# Designing a minibinder against guanylate kinase

The target is a bacterial guanylate kinase.

Target sequence: MKPMLIVISAPSGAGKSTLCDRLLQDYPEIVYSVSCTTREPRGDEEDGIDYHFLSRAAFDRLVADKAFLEHAEVHGNGYGTLEAPIREAVAEGLSVVMDIDVQGADQVRSQIEALPENDPLRAGFVDIFILPPSVEALRERLLARGEDAPAVIERRLRNAVDELAQADQYRFRVVNNDLDVAYRDLCGILETVGGVKGHDDPTRGPTGNGGGRP

Starting minibinder: MTKWEKKLMKILNEIRIELHFIMKKLERAIKNGLTKKDIEDFIRDYSEFEKRKNSLLEKLLASR

This is the structural model for those sequences.
């Protein structure tokens, strides 16, 4: 399988983490990217496993050096994903999955598009948005949980609708109505982009709209 | 997956990356004409890798 940089985004509740967990279990050549943060470790979090825990000064130096593919400030703490470890992994034949939000994905996409066409990170770049089957289905899922007040549920839905508006920026979209079907669709996309020899029917499952022209 | 199982998967991710780099280095050495030093480097790198792997997994077991 050709090495890829895989960016996956989804609104909260769309099942992204379960799909990513299955990918990591099924594809030994696909690895997860460990992000950097300036916040202190919590509970049993471990440096180099959960995050690279950095001082504010070290993080700010990396920002100034343009070392991140994407970074953000969240509640006074920096979060970011370093380019160099990803580039090294791809150079050694691994594919790297980045499970990031729409703002982080936009940063990565912008940086990748600025690279030469033959750059390994650009050549292997694929971004995928995981959709719920509808906004109504997402609302029903949040309501059925019974954990939040109605005003909180409506705010979460508004945030999800804003994130869904970004789905057209991604090369591929996967609708997660049935987890097993969504996973097969996800795998089909990655195997097609990665150039897997057995090219069986890689496009059979995608609900892809017509926007994925090569 | 449980929180403990998710932590195990994160550890396995880092283990896979480190082992992959060690194996790729050896594969290149074989392709380029394997030397005694290449074998010695692999033995050292693999021994250090095993120590890190065991340390991470033993700590995880203790947290169960």
């Amino acid at each position: 399988m050709k090495p890829m940089l895989i960016v996956i985004s989804a609104p909260s509740g769309a099942g992204k983490s379960t799909l990513c967990d299955r990918l990591l279990q099924d594809y030994p050549e696909i690895v997860y990217s460990v992000s950097c943060t300036t916040r202190e470790p919590r509970g049993d979090e471990e440096d180099g496993i959960d995050y690279h825990f950095l001082s504010r000064a070290a993080f700010d130096r990396l920002v100034a050096d343009k070392a991140f593919l994407e970074h953000a400030e969240v509640h006074g703490n920096g979060y970011g994903t370093l380019e160099a470890p990803i580039r090294e992994a791809v150079a050694e034949g691994l594919s790297v999955v980045m499970d990031i939000d729409v703002q982080g994905a936009d940063q990565v996409r912008s940086q990748i598009e600025a690279l030469p066409e033959n750059d390994p990170l650009r050549a292997g770049f694929v971004d995928i948005f995981i959709l719920p089957p509808s906004v109504e289905a997402l609302r029903e899922r949040l309501l059925a949980r019974g954990e939040d007040a109605p005003a909180v549920i409506e705010r979460r839905l508004r945030n999800a609708v804003d994130e869904l508006a970004q789905a057209d920026q991604y090369r591929f979209r996967v609708v997660n109505n049935d987890l097993d079907v969504a996973y097969r669709d996800l795998c089909g996309i990655l195997e097609t982009v990665g150039g897997v020899k057995g090219h069986d029917d890689p496009t059979r499952g995608p609900t892809g709209n017509g926007g994925g022209r090569p | 997956m449980t929180k403990w199982e998710k932590k195990l998967m994160k550890i396995l991710n880092e283990i896979r990356i480190e082992l992959h780099f060690i194996m790729k280095k050896l594969e290149r050495a074989i392709k380029n004409g394997l030397t005694k030093k290449d074998i010695e480097d692999f033995i050292r790198d693999y021994s250090e890798f095993e120590k890190r792997k065991n340390s991470l997994l033993e700590k995880l077991l203790a947290s169960r």

All structures here are computed, and every binding outcome is a prediction from them, not a measurement.

## Helix 1 and the target's Y32 region

Trial 1 makes the binder change R16K, and predicted binding goes up. R16, in helix 1, only grazes target L24 and P28. K16 packs against target P28 and V31 and hydrogen-bonds to the backbone of P28 and I30. The shorter lysine seems to place its charged tip within better reach of those carbonyls. R16K is carried forward.

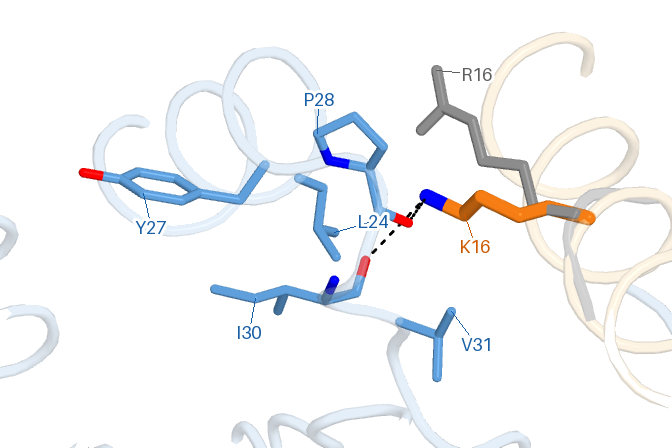
R16K beside target L24, P28, I30 and V31, with the old side chain gray, the new one orange and the target's residues blue. Here and below, any dashes link polar atoms that lie close in one sampled model; the text follows the consensus of the predictions, so the two can differ.

Trial 2 tests K10R. According to the prediction, this variant binds worse than the running best. Binder K10 rests on target Y32 and forms a salt bridge with D50, whereas R10 hardly reaches Y32, I49 or D50. The charge is unchanged, so the likely problem is the fit of arginine's broader tip.

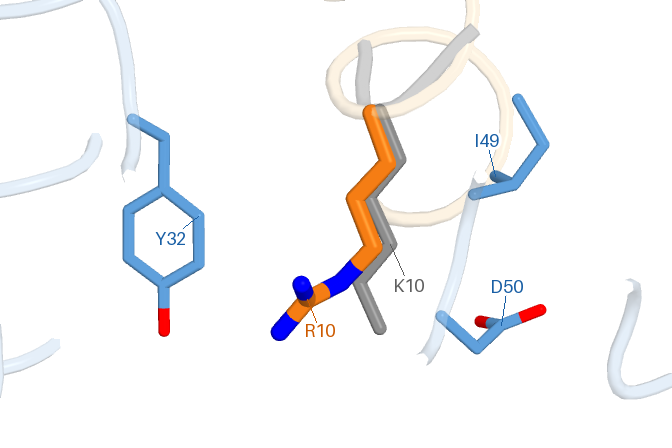
K10R near target Y32, I49 and D50.

In trial 3, the N13F variant, modelled with the target, appears to be a much weaker binder. Binder N13 packs against target V31 and Y32 and hydrogen-bonds to the Y32 backbone. With F13, the model cannot place the binder reliably. Phenylalanine cannot make that side-chain bond and may also be too bulky.

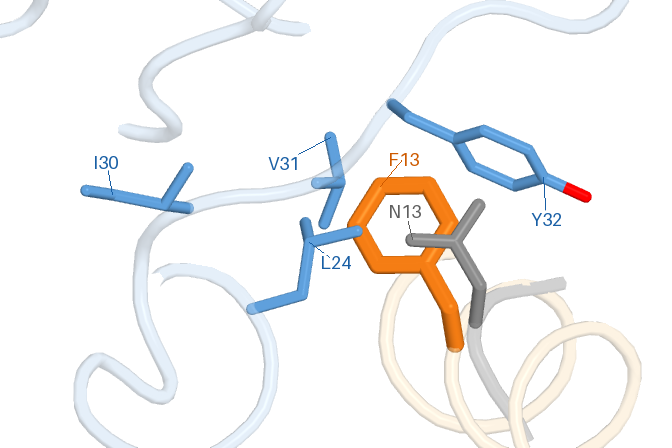
N13F, overlaid on the running best's pose, near target L24, V31 and Y32.

Trial 4 sets N13K with F21I against the running best, and the predicted advantage lies heavily with the running best. No dependable complex emerges. The changes remove both the asparagine that bonds to target Y32 and the ring that lies on target E88, A89 and E92, so neither can be blamed alone.

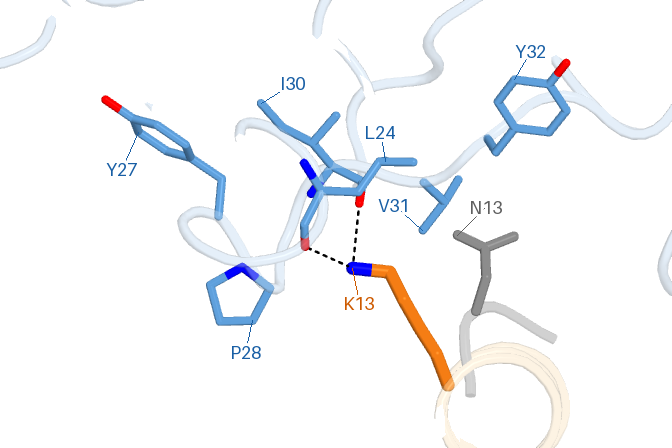
N13K near target L24, I30, V31 and Y32.

## The target's acidic loop and E92 helix

Trial 5 looks at K7R, I17K and F21L, and the predicted call is reduced binding. Binder R7 keeps the lysine's backbone bond to target D44 and salt bridge to D50, but trades packing on I49 and D50 for packing on D44. K17 still touches target V31 and adds a bond to the Y32 backbone, while L21 loses target A89. Lost packing may outweigh the added bond.

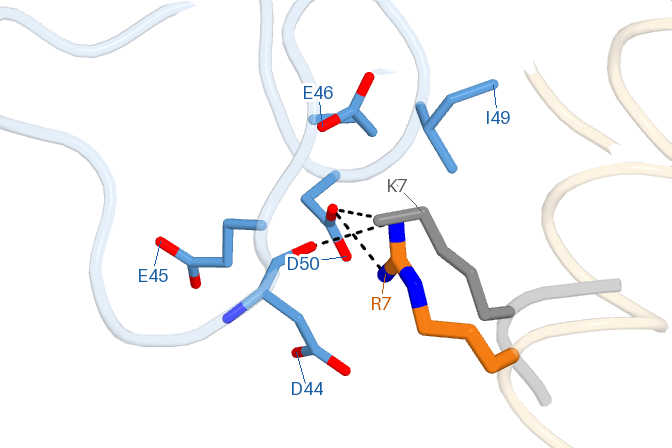
K7R beside target D44, E46, I49 and D50.

In trial 6, the variant with N13L and L56K is predicted to lower affinity sharply. Its placement on the target is uncertain. Leucine is close to asparagine in size but lacks the amide that bonds to target Y32. L56K also puts a charge where the binder's helix 2 meets the hydrophobic target I49, so either change could be responsible.

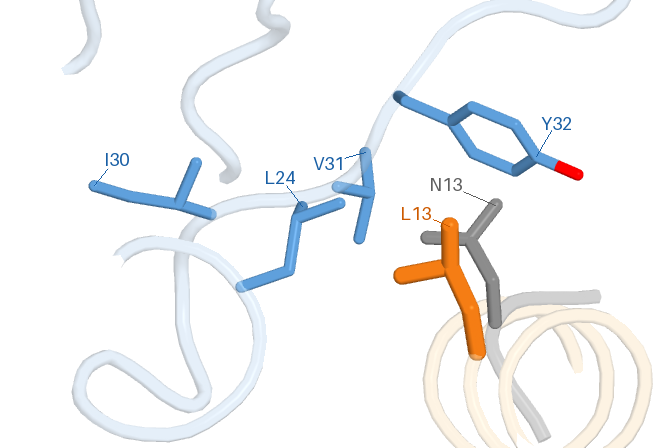
N13L, overlaid on the running best's pose, near target L24, V31 and Y32.

Trial 7 combines F21I with L56T, and predicted binding drops steeply. Binder I21 touches only target E88, giving up A89 and E92. T56 still meets target I49, but binder K59 loses its salt bridge to target E46. A short, branched side chain probably covers the target helix less well than a ring, though the two changes are not separated.

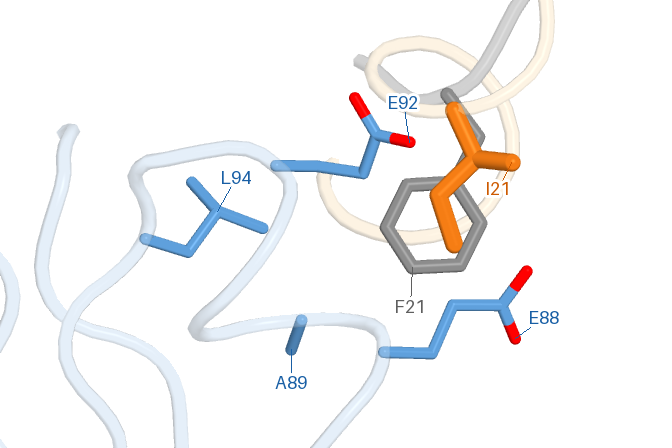
F21I facing target E88, A89, E92 and L94.

Trial 8 pairs E14V with F21W, and the prediction has this variant binding worse than the running best. Binder W21 keeps all of phenylalanine's partners. V14 keeps target I49 but loses V34. Binder K7 and I11 also slip off I49, although K7 gains a salt bridge to target E46. These contacts do not settle which change is costly.

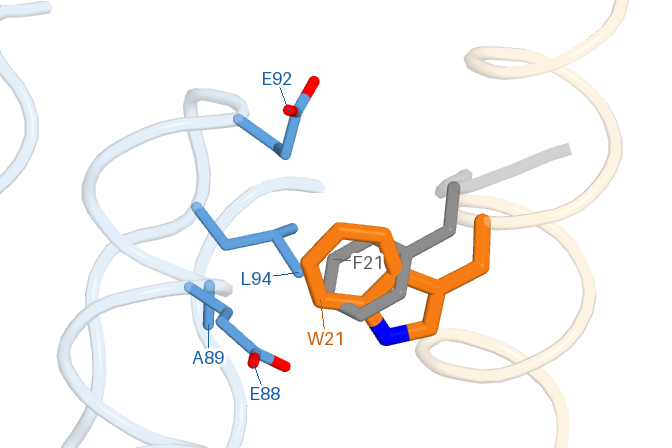
F21W facing target E88, A89, E92 and L94.

In trial 9, the variant with F21Y and K24R models as a stronger binder. Y21 preserves the ring's packing on target E88, A89 and E92 and adds a hydrogen bond to the A89 backbone, a job suited to its hydroxyl. Binder K24 only brushes target E92, whereas R24 packs against it, forms a salt bridge and bonds to its backbone. Either or both could explain the gain, and both are carried forward.

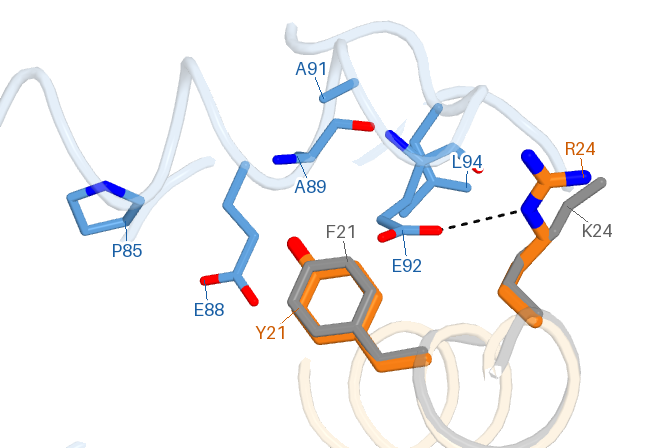
F21Y and K24R beside target E88, A89, E92 and L94.

## The surface around target I49

Trial 10 compares E14W, K36D and S47D with the running best, and the prediction is roughly a tie. Binder E14 touches target V34 and I49, while W14 touches only I49. Binder positions 36 and 47, in helix 2, have no lasting target contact before or after. The running best is unchanged.

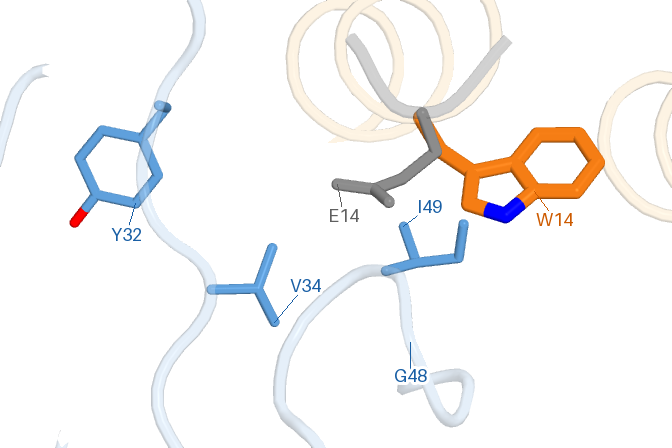
E14W near target Y32, V34, G48 and I49.

Trial 11 looks at E14W alone, and the predicted call is little or no effect. W14 again rests on target I49, while binder K7 and I11 leave it and K10 leaves target Y32. In exchange, binder R52 bonds to the backbone of target D47, and L56 touches target E46. Gains and losses appear to cancel, which suggests that the two aspartates in trial 10 matter little. E14W is not kept here.

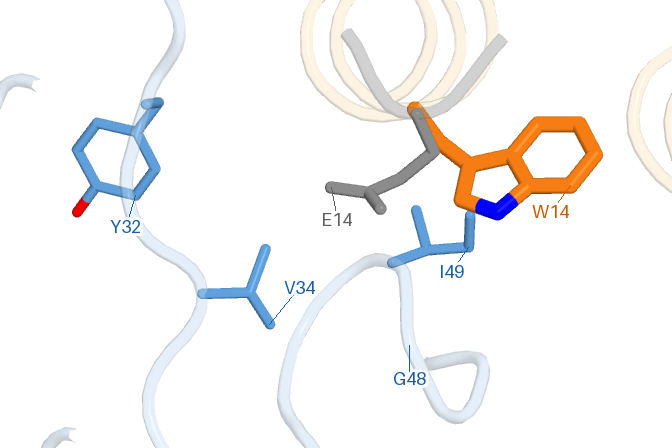
E14W on its own, beside target V34 and I49.

In trial 12, the variant with M1R, K10L and R24M is predicted to be strongly affinity-lowering. Binder R1 gives up methionine's contact with target D21. L10 touches target D50 but loses the salt bridge and the Y32 contact, and M24 scarcely reaches target E92. Removing two salt bridges to an acidic surface is a plausible cause, but their shares are unknown.

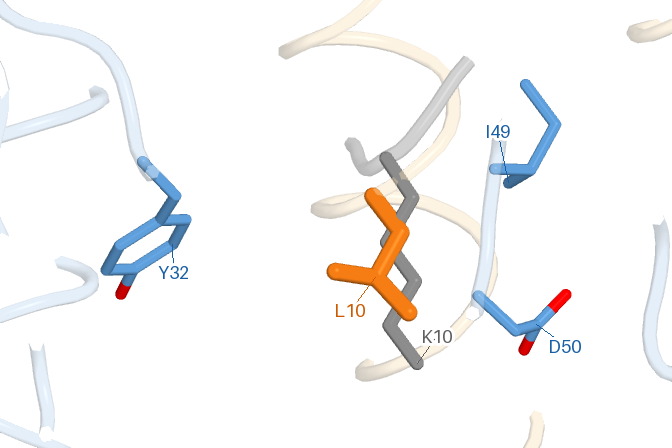
K10L near target Y32, I49 and D50.

Trial 13 introduces N13V, I17Y and K59N, and predicted binding falls a long way. The model finds no convincing arrangement. The changes remove the amide bonded to target Y32, enlarge the side chain against target V31 and take away the charge paired with target E46. Every replacement of binder N13 so far accompanies a large loss, although only N13F is tested alone.

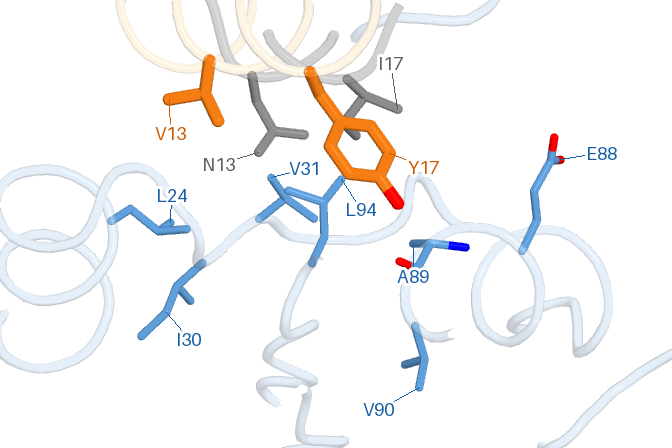
I17Y and N13V, overlaid on the running best's pose, near target L24, V31, A89 and L94.

Trial 14 brings together K10F, E14W and the binder's I30V. According to the prediction, this variant binds better than the running best. F10 gives up the salt bridge to target D50 and the Y32 contact, but packs against I49 and D50. W14 lies on I49 too, and binder position 30 stays clear of the target. Binder M9 and L12 gain contact with target L24, while K7 and I11 leave I49 and N13 leaves V31.

Since E14W alone is neutral, F10 is a likely contributor, perhaps by covering I49 together with W14, but no variant isolates it. All three changes are carried forward.

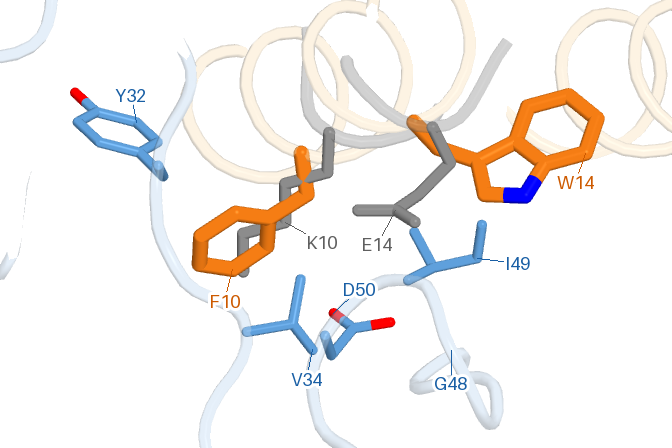
K10F and E14W beside target Y32, V34, I49 and D50.

In trial 15, the variant with F10V, R52Q and K59F models as a far weaker binder. It has no trustworthy bound position. Valine offers less surface than the ring lying on target I49 and D50. The other changes replace the arginine bonded to target D47's backbone and the lysine paired with target E46. Any of these losses could matter.

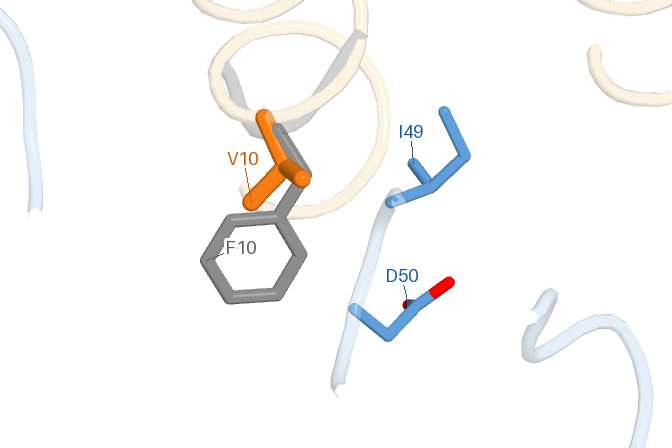
F10V, overlaid on the running best's pose, near target I49 and D50.

## What this target wants from a binder

The overall best is the trial 14 design, which carries K10F, E14W, R16K, F21Y, K24R and I30V. Its modelled interface is confident, and it is predicted to bind far better than the starting design.

Final sequence: MTKWEKKLMFILNWIKIELHYIMRKLERAVKNGLTKKDIEDFIRDYSEFEKRKNSLLEKLLASR

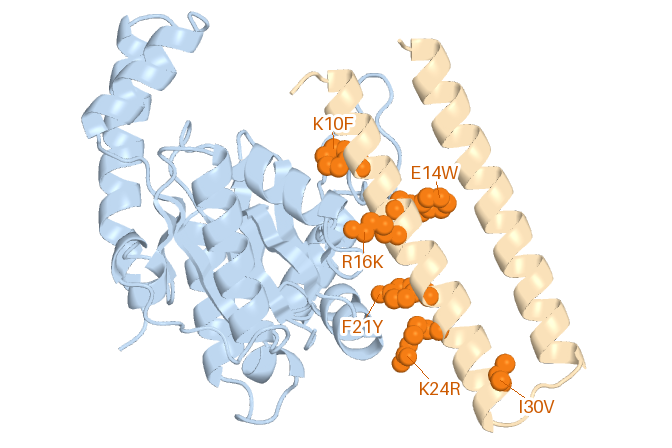
The whole final complex, with the target pale blue, the binder pale orange and the side chains that differ from the start as orange spheres.

The predictions favor a binder whose helix 1 carries most of the interface and bonds to the target's exposed backbone. In the middle, that means asparagine at binder position 13 for target Y32, and lysine rather than arginine at 16, which in the final model bonds to target L24, Y27 and I30. Binder M9, L12 and I17 add hydrophobic packing on target L24 and V31.

At the target's E92 helix, the predictions favor tyrosine at binder position 21 together with arginine at 24, with H20 and R28 also engaging E92. At the acidic loop, the best design keeps binder K7 and K59 paired with target D50 and E46, while F10, W14 and L56 cover target I49. The salt bridge from binder position 10 appears dispensable in that aromatic setting.

The predictions argue against replacing binder N13 or putting arginine at 10. Variants with leucine or valine at 10, with leucine, isoleucine or tryptophan at 21, or without the positive charge at 24 or 59 also fare worse. Those warnings are less certain, because each of these changes comes with others.